How does a binder grip a helix that mixes exposed hydrocarbon with charges of both signs? The site on this archaeal winged helix-turn-helix domain-containing protein asks for both close nonpolar contact and well-placed polar partners. Every structure and outcome here is a computed prediction, and nothing has been assayed.

Target: MGTDRDRVWAGVLRVSNEQAGFSIEEISRVCEELFGEDAPSRDTIDDTVATMIEWNVLESFGFNGGVTYYIRNDEDINP

Starting nanobody: QVQLQESGGGLVQAGGSLRLSCAASGSISGLFLLTWYRQAPGKQREWVATMLPGLSPLYASSVEGRFTLSRDNAKNTVYLQMNSLKPEDTAVYYCNLDQIGGEYWGQGTQVTVSS

Predicted complex (target, then binder):
Amino acid sequence: MGTDRDRVWAGVLRVSNEQAGFSIEEISRVCEELFGEDAPSRDTIDDTVATMIEWNVLESFGFNGGVTYYIRNDEDINP
Amino acid sequence: QVQLQESGGGLVQAGGSLRLSCAASGSISGLFLLTWYRQAPGKQREWVATMLPGLSPLYASSVEGRFTLSRDNAKNTVYLQMNSLKPEDTAVYYCNLDQIGGEYWGQGTQVTVSS
């Protein structure tokens, strides 16, 4: 994972430190706060989150209206 | 609460090296982000480098290959080794810690690189 995907990971960690569940838009906002002009693109965020779901690093949940929220899995996964 | 103290700044000739320290006091979680930023007079604050659990440190393209983050867990201190310094590296350097429970900033340490 080069520079851009690792920046998405940093954004996910930061937002997960502040909130249990979070959206793509919140990951994007946190990446902009962290990295400014070096923030990853929305496409990179979308692709990296998809990979994180595949690796079971994130779990996804849907709500009414189709907004998807994520939580980060760690070694102490919620039952 | 966490308090951060930067140190190690100073005046150095171009091509020289400095090591900045960010010492943390208080309760640090295992899932923290520690970020160095810098700000030169009249400019916006610029991201420099981030240390995070489970991954190699991240560096801005302007410093990659010249700056290295490292950590001493026994002292709760993160270091920024700055080699091959250039006049454009002149700035006040700030450390930022983000963890569950809060975000914290140090006071900054001045780095001045003369040509």

Numbering is sequential along each chain, not by an antibody scheme. Substitutions are always in the binder, and each variant is built from and compared with the reference, the best design so far.

## Arginines in separate loops

What does L55R+I100R do?

Result: It scores above the starting design and becomes the reference. In CDR2, R55 keeps leucine's contact with target W9 and adds a salt bridge to target D6. In CDR3, I100 merely rested against target N17, whereas R100 hydrogen-bonds to target S16 and N17 and pairs with D74, despite nearby R72. Either new charge pair could help.

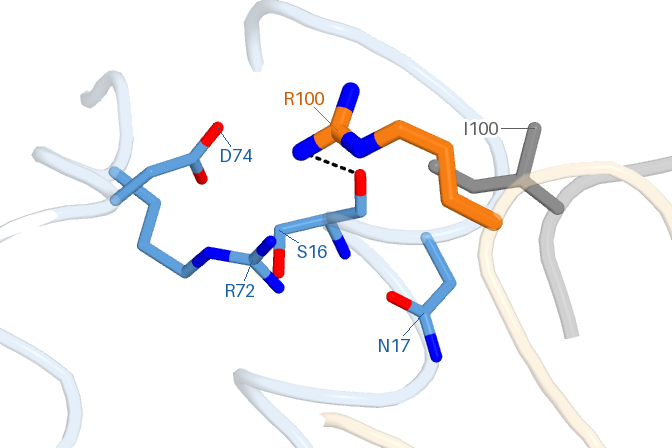
I100R, with the old side chain gray, the new one orange, and target S16, N17, R72 and D74 blue. These views use one predicted model apiece and draw its polar contacts as dashes; only those that persist from model to model count as bonds in the text.

## A charge reversal

How does L52F+L58M+Y59H+R100E fare?

Result: It scores far below the reference, with no reliable binding geometry. Glutamate may be repelled by target D74, and phenylalanine may crowd target W9 and A10, where L52 lay.

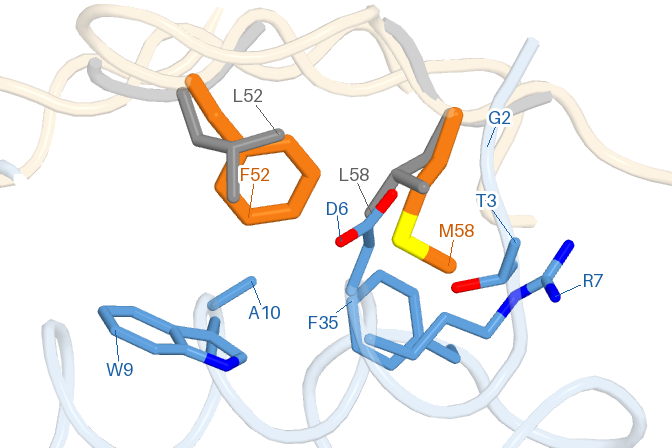
L58M and L52F laid onto the reference pose, near target D6, R7, W9, A10 and F35.

## An added methyl

Does S56T matter?

Result: The score is essentially unchanged, and S56 stays. Neither side chain at this CDR2 position keeps a lasting hold on the target.

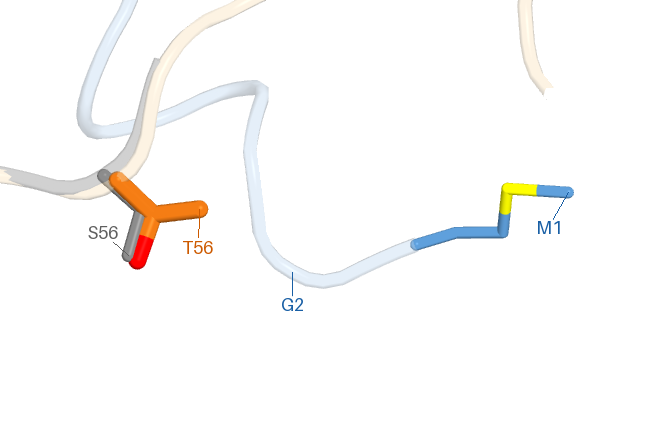
S56T near target M1 and G2.

## Methionines and an amide

What about L31P+L33M+G54M+D98N?

Result: This variant scores below the reference. In CDR1, P31 gives up leucine's contact with target I77, and M33 trades target A10 for L34. M54 reaches target P79, and N98 keeps a hydrogen bond to target N17 while removing a negative charge near E18. Those apparent benefits may not offset the CDR1 losses.

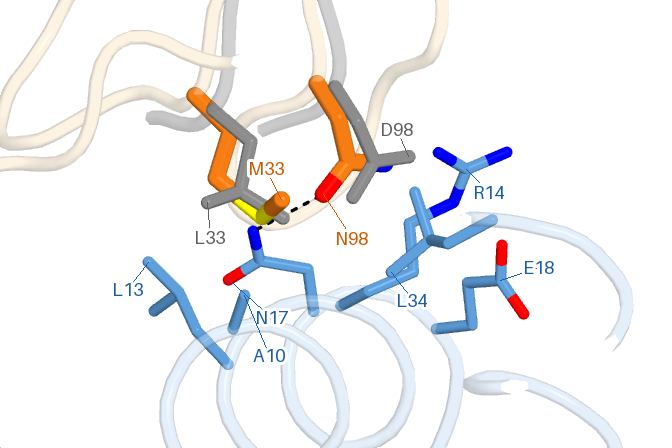
L33M and D98N near target A10, L13, R14, N17 and E18.

## Reshaping CDR2

What comes of L52I+S56P+P57T+L58V?

Result: It scores above the reference and replaces it. I52 exchanges target W9 for D6 while keeping A10, and the shorter V58 releases target F35. P56 now meets target G2 and D6, T57 makes a backbone hydrogen bond with target G2, and framework E64 reaches target M1. Together, the substitutions seem to seat the loop against the target's N-terminus.

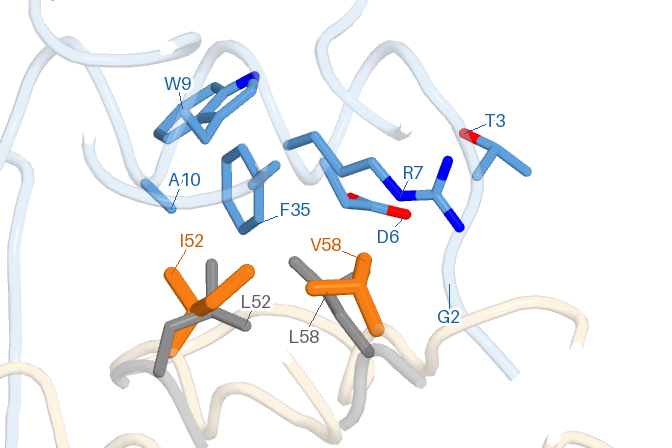
L58V and L52I near target G2, D6, R7, A10 and F35.

## Larger side chains in CDR2

How does P56I+V58W compare?

Result: The pair scores far below the reference, and its placement is uncertain. P56 and V58 both lay against target G2 and D6, where there may be little room for tryptophan.

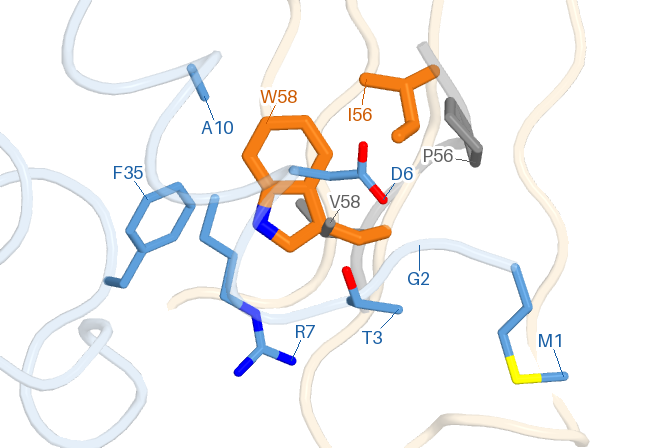
V58W and P56I laid onto the reference pose, near target G2, D6 and R7.

## Arginine and tryptophan

What does P53R+Y59W bring?

Result: It scores far below the reference. P53 sat against target L13, whereas R53 only grazes target N78. Position 59 keeps its backbone hydrogen bond to target R7, so the lost nonpolar contact is a plausible cause, though tryptophan may contribute.

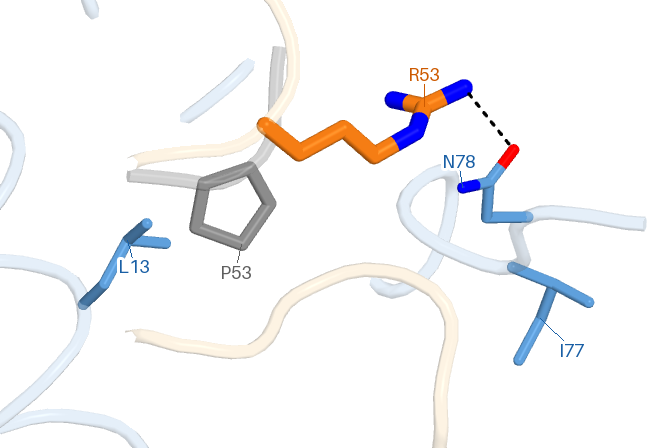
P53R near target L13, I77 and N78.

## An uncharged set

And L33I+I52V+T57Y+R100L?

Result: The variant scores below the reference. I33 loses target A10, V52 loses target D6, and L100 cannot make arginine's hydrogen bond to target S16. Y57 preserves the backbone bond to target G2, but the interface thins overall.

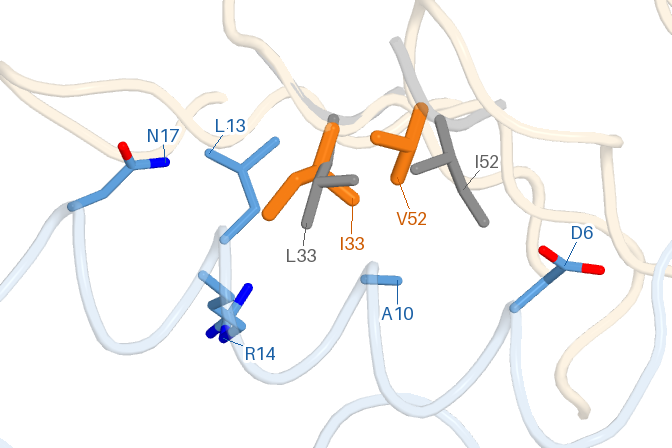
L33I and I52V near target D6, A10, L13 and R14.

## Serines among the changes

Where does T50S+P53M+V58I+R100S land?

Result: It scores below the reference. I58 regains target F35, but M53 leaves target L13 and S100 only brushes target N17. Position 50 is marginal either way. The added contact apparently cannot repay the losses.

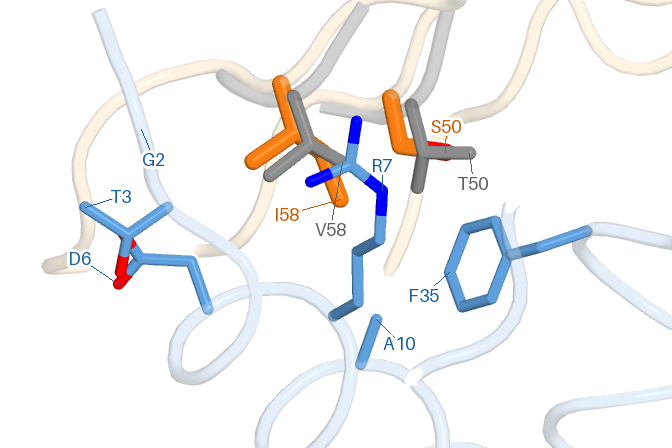
V58I and T50S near target D6, R7, A10 and F35.

## Glycine for proline

What follows from G30S+P56G+V58L+R100I?

Result: This set scores far below the reference. G56 loses proline's contacts with target G2 and D6, and the T57 backbone bond goes too, suggesting a looser loop. I100 drops the bond to target S16, S30 stays clear of the target, and L58 reaches target F35.

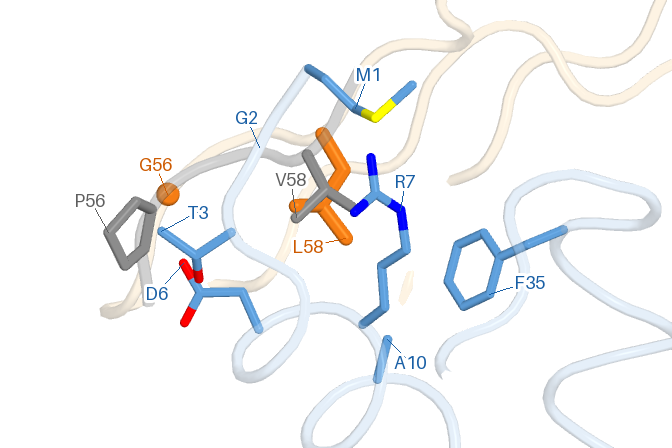
V58L and P56G near target G2, D6, R7 and F35.

## Bulk beside the helix

How does L33F+P53L perform?

Result: It scores far below the reference. F33 touches target A10, L13 and R14, just as leucine did, but L53 leaves target L13, and I52 shifts from target D6 toward W9 and L13. The larger side chains may displace CDR2.

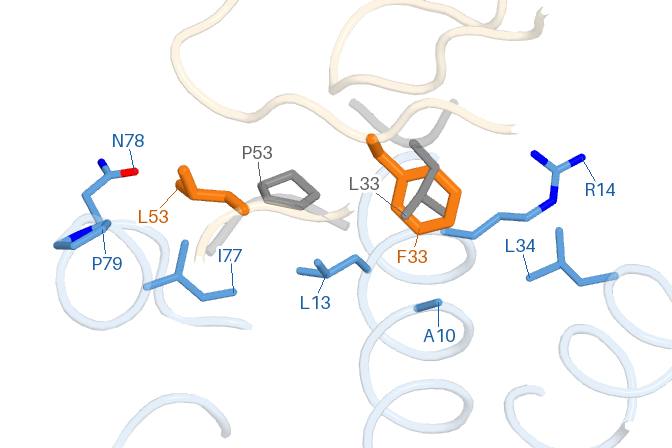
L33F and P53L near target A10, L13, R14 and N78.

## Tyrosine in CDR1

What does L33Y do alone?

Result: The score falls far below the reference. Y33 keeps target L13 but loses A10 and R14, and a new hydrogen bond from binder S61 to target D38 does not compensate. The ring probably fits poorly against this helix face.

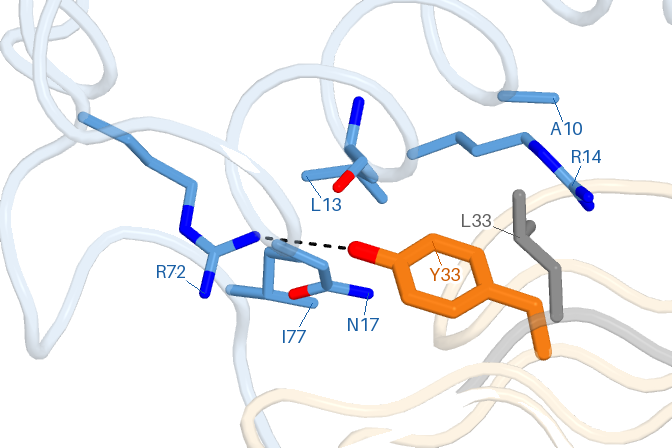
L33Y near target A10, L13 and R14.

## Changes across CDR1 and CDR2

What happens with F32M+L33I+R55G+T57F?

Result: It scores far below the reference, without a dependable pose. Glycine cannot supply R55's salt bridge to target D6 or its contact with W9, but the other substitutions may share the blame.

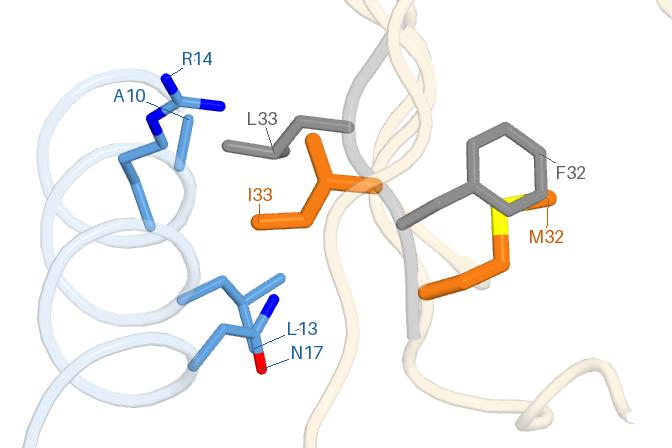
L33I and F32M near target A10, L13, R14 and N17.

## Aromatics in CDR1

What about L31F+L33W+P53V+R100P?

Result: This variant also scores far below the reference, and its docking is unresolved. Large rings replace the leucines that met target I77 and the helix, possibly crowding them, while proline removes the hydrogen-bond donors at 100.

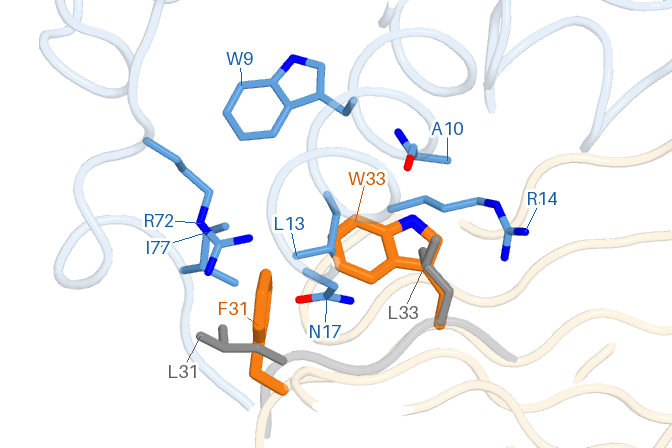
L31F and L33W laid onto the reference pose, near target A10, L13, R14 and I77.

## Small polar side chains

How does G30S+L33T+P53T+T57P fare?

Result: It scores about level with the reference, which stays. T33 keeps target A10 and L13 but not R14, T53 skims target L13, and P57 retains the backbone bond to target G2. New hydrogen bonds, from binder S30 to target E75 and binder N96 to target R14, may balance the lighter packing.

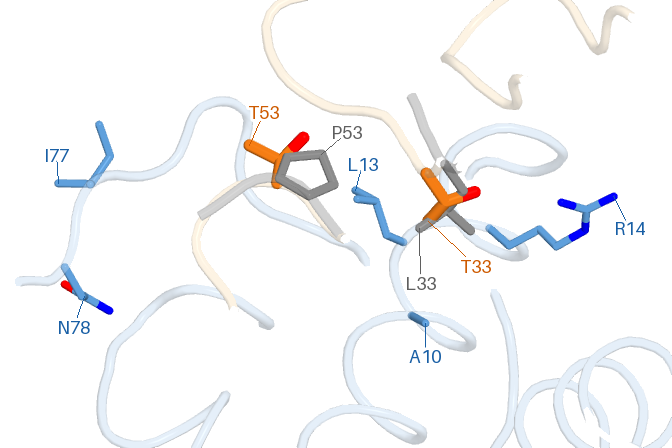
L33T and P53T near target A10, L13 and R14.

## A leucine isomer

Does L31I make a difference?

Result: It scores above the reference and is carried forward. I31 keeps target I77 and adds D74, while binder D98 engages target N17 more fully, although framework W47 loses target R7. Branching nearer the backbone seems to suit this spot.

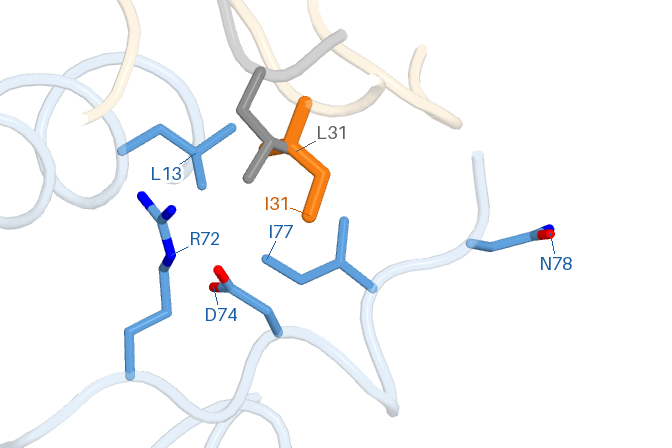
L31I near target L13, D74 and I77.

## Leucine at 55

What does R55L do alone?

Result: It scores far below the reference. Leucine still touches target W9 but loses D6 and the salt bridge, and binder P53 slips off target L13. This isolates arginine's contribution, which probably lies in pairing with D6 and steadying the loop.

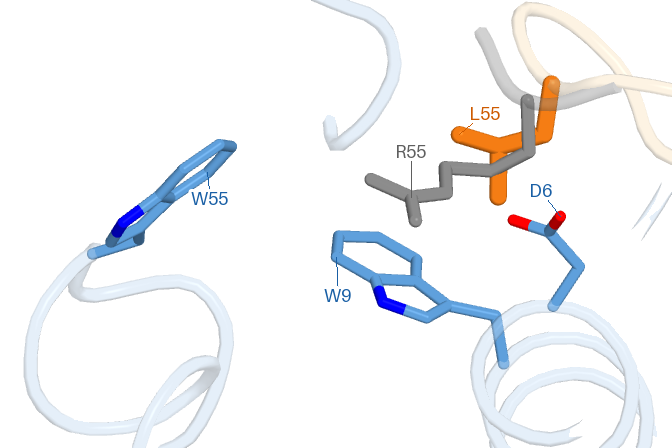
R55L near target D6, W9 and W55.

## Tyrosine in CDR3

And D98Y?

Result: The variant scores far below the reference. Tyrosine removes the like charge near target E18 and hydrogen-bonds to target R14 and E18, but abandons N17. Binder I31 also loses target D74 and I77, so the ring may push CDR1 out of place.

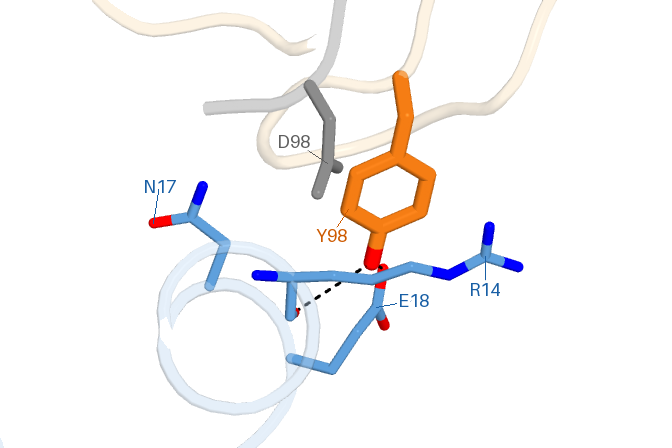
D98Y near target R14, N17 and E18.

## What does this target want?

The best design carries L31I+L52I+L55R+S56P+P57T+L58V+I100R. It scores far above the start, and its interface is predicted with confidence.

Final design: QVQLQESGGGLVQAGGSLRLSCAASGSISGIFLLTWYRQAPGKQREWVATMIPGRPTVYASSVEGRFTLSRDNAKNTVYLQMNSLKPEDTAVYYCNLDQRGGEYWGQGTQVTVSS

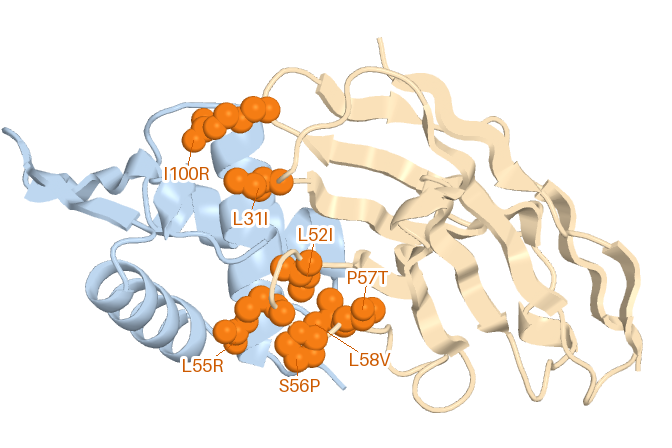
The final complex, with the target pale blue, the binder pale orange, and side chains that differ from the start as orange spheres.

The predictions favor compact side chains along the target helix: binder L33, I52 and P53 over target A10 and L13. Threonines at 33 and 53 are tolerated, at least alongside other changes. Isoleucine at 31 suits target D74 and I77. At the target's N-terminus, P56 and V58 are favored as part of a set, while position 57 bonds through its backbone and keeps that bond with varied side chains.

Polar contacts flank this patch. Binder R55, paired with target D6, has the clearest support. D98 and R100 hold target N17, R100 also pairs with target D74, and binder E103 pairs with target R14. Every variant replacing R100 scores lower, though none changes it alone.

The predictions argue against aromatic rings at 33, tyrosine at 98 and loss of the charge at 55, and, less directly, against larger side chains at 53 and 58 or glycine at 56. Extra contacts do little for predicted binding when they come at the expense of these anchors.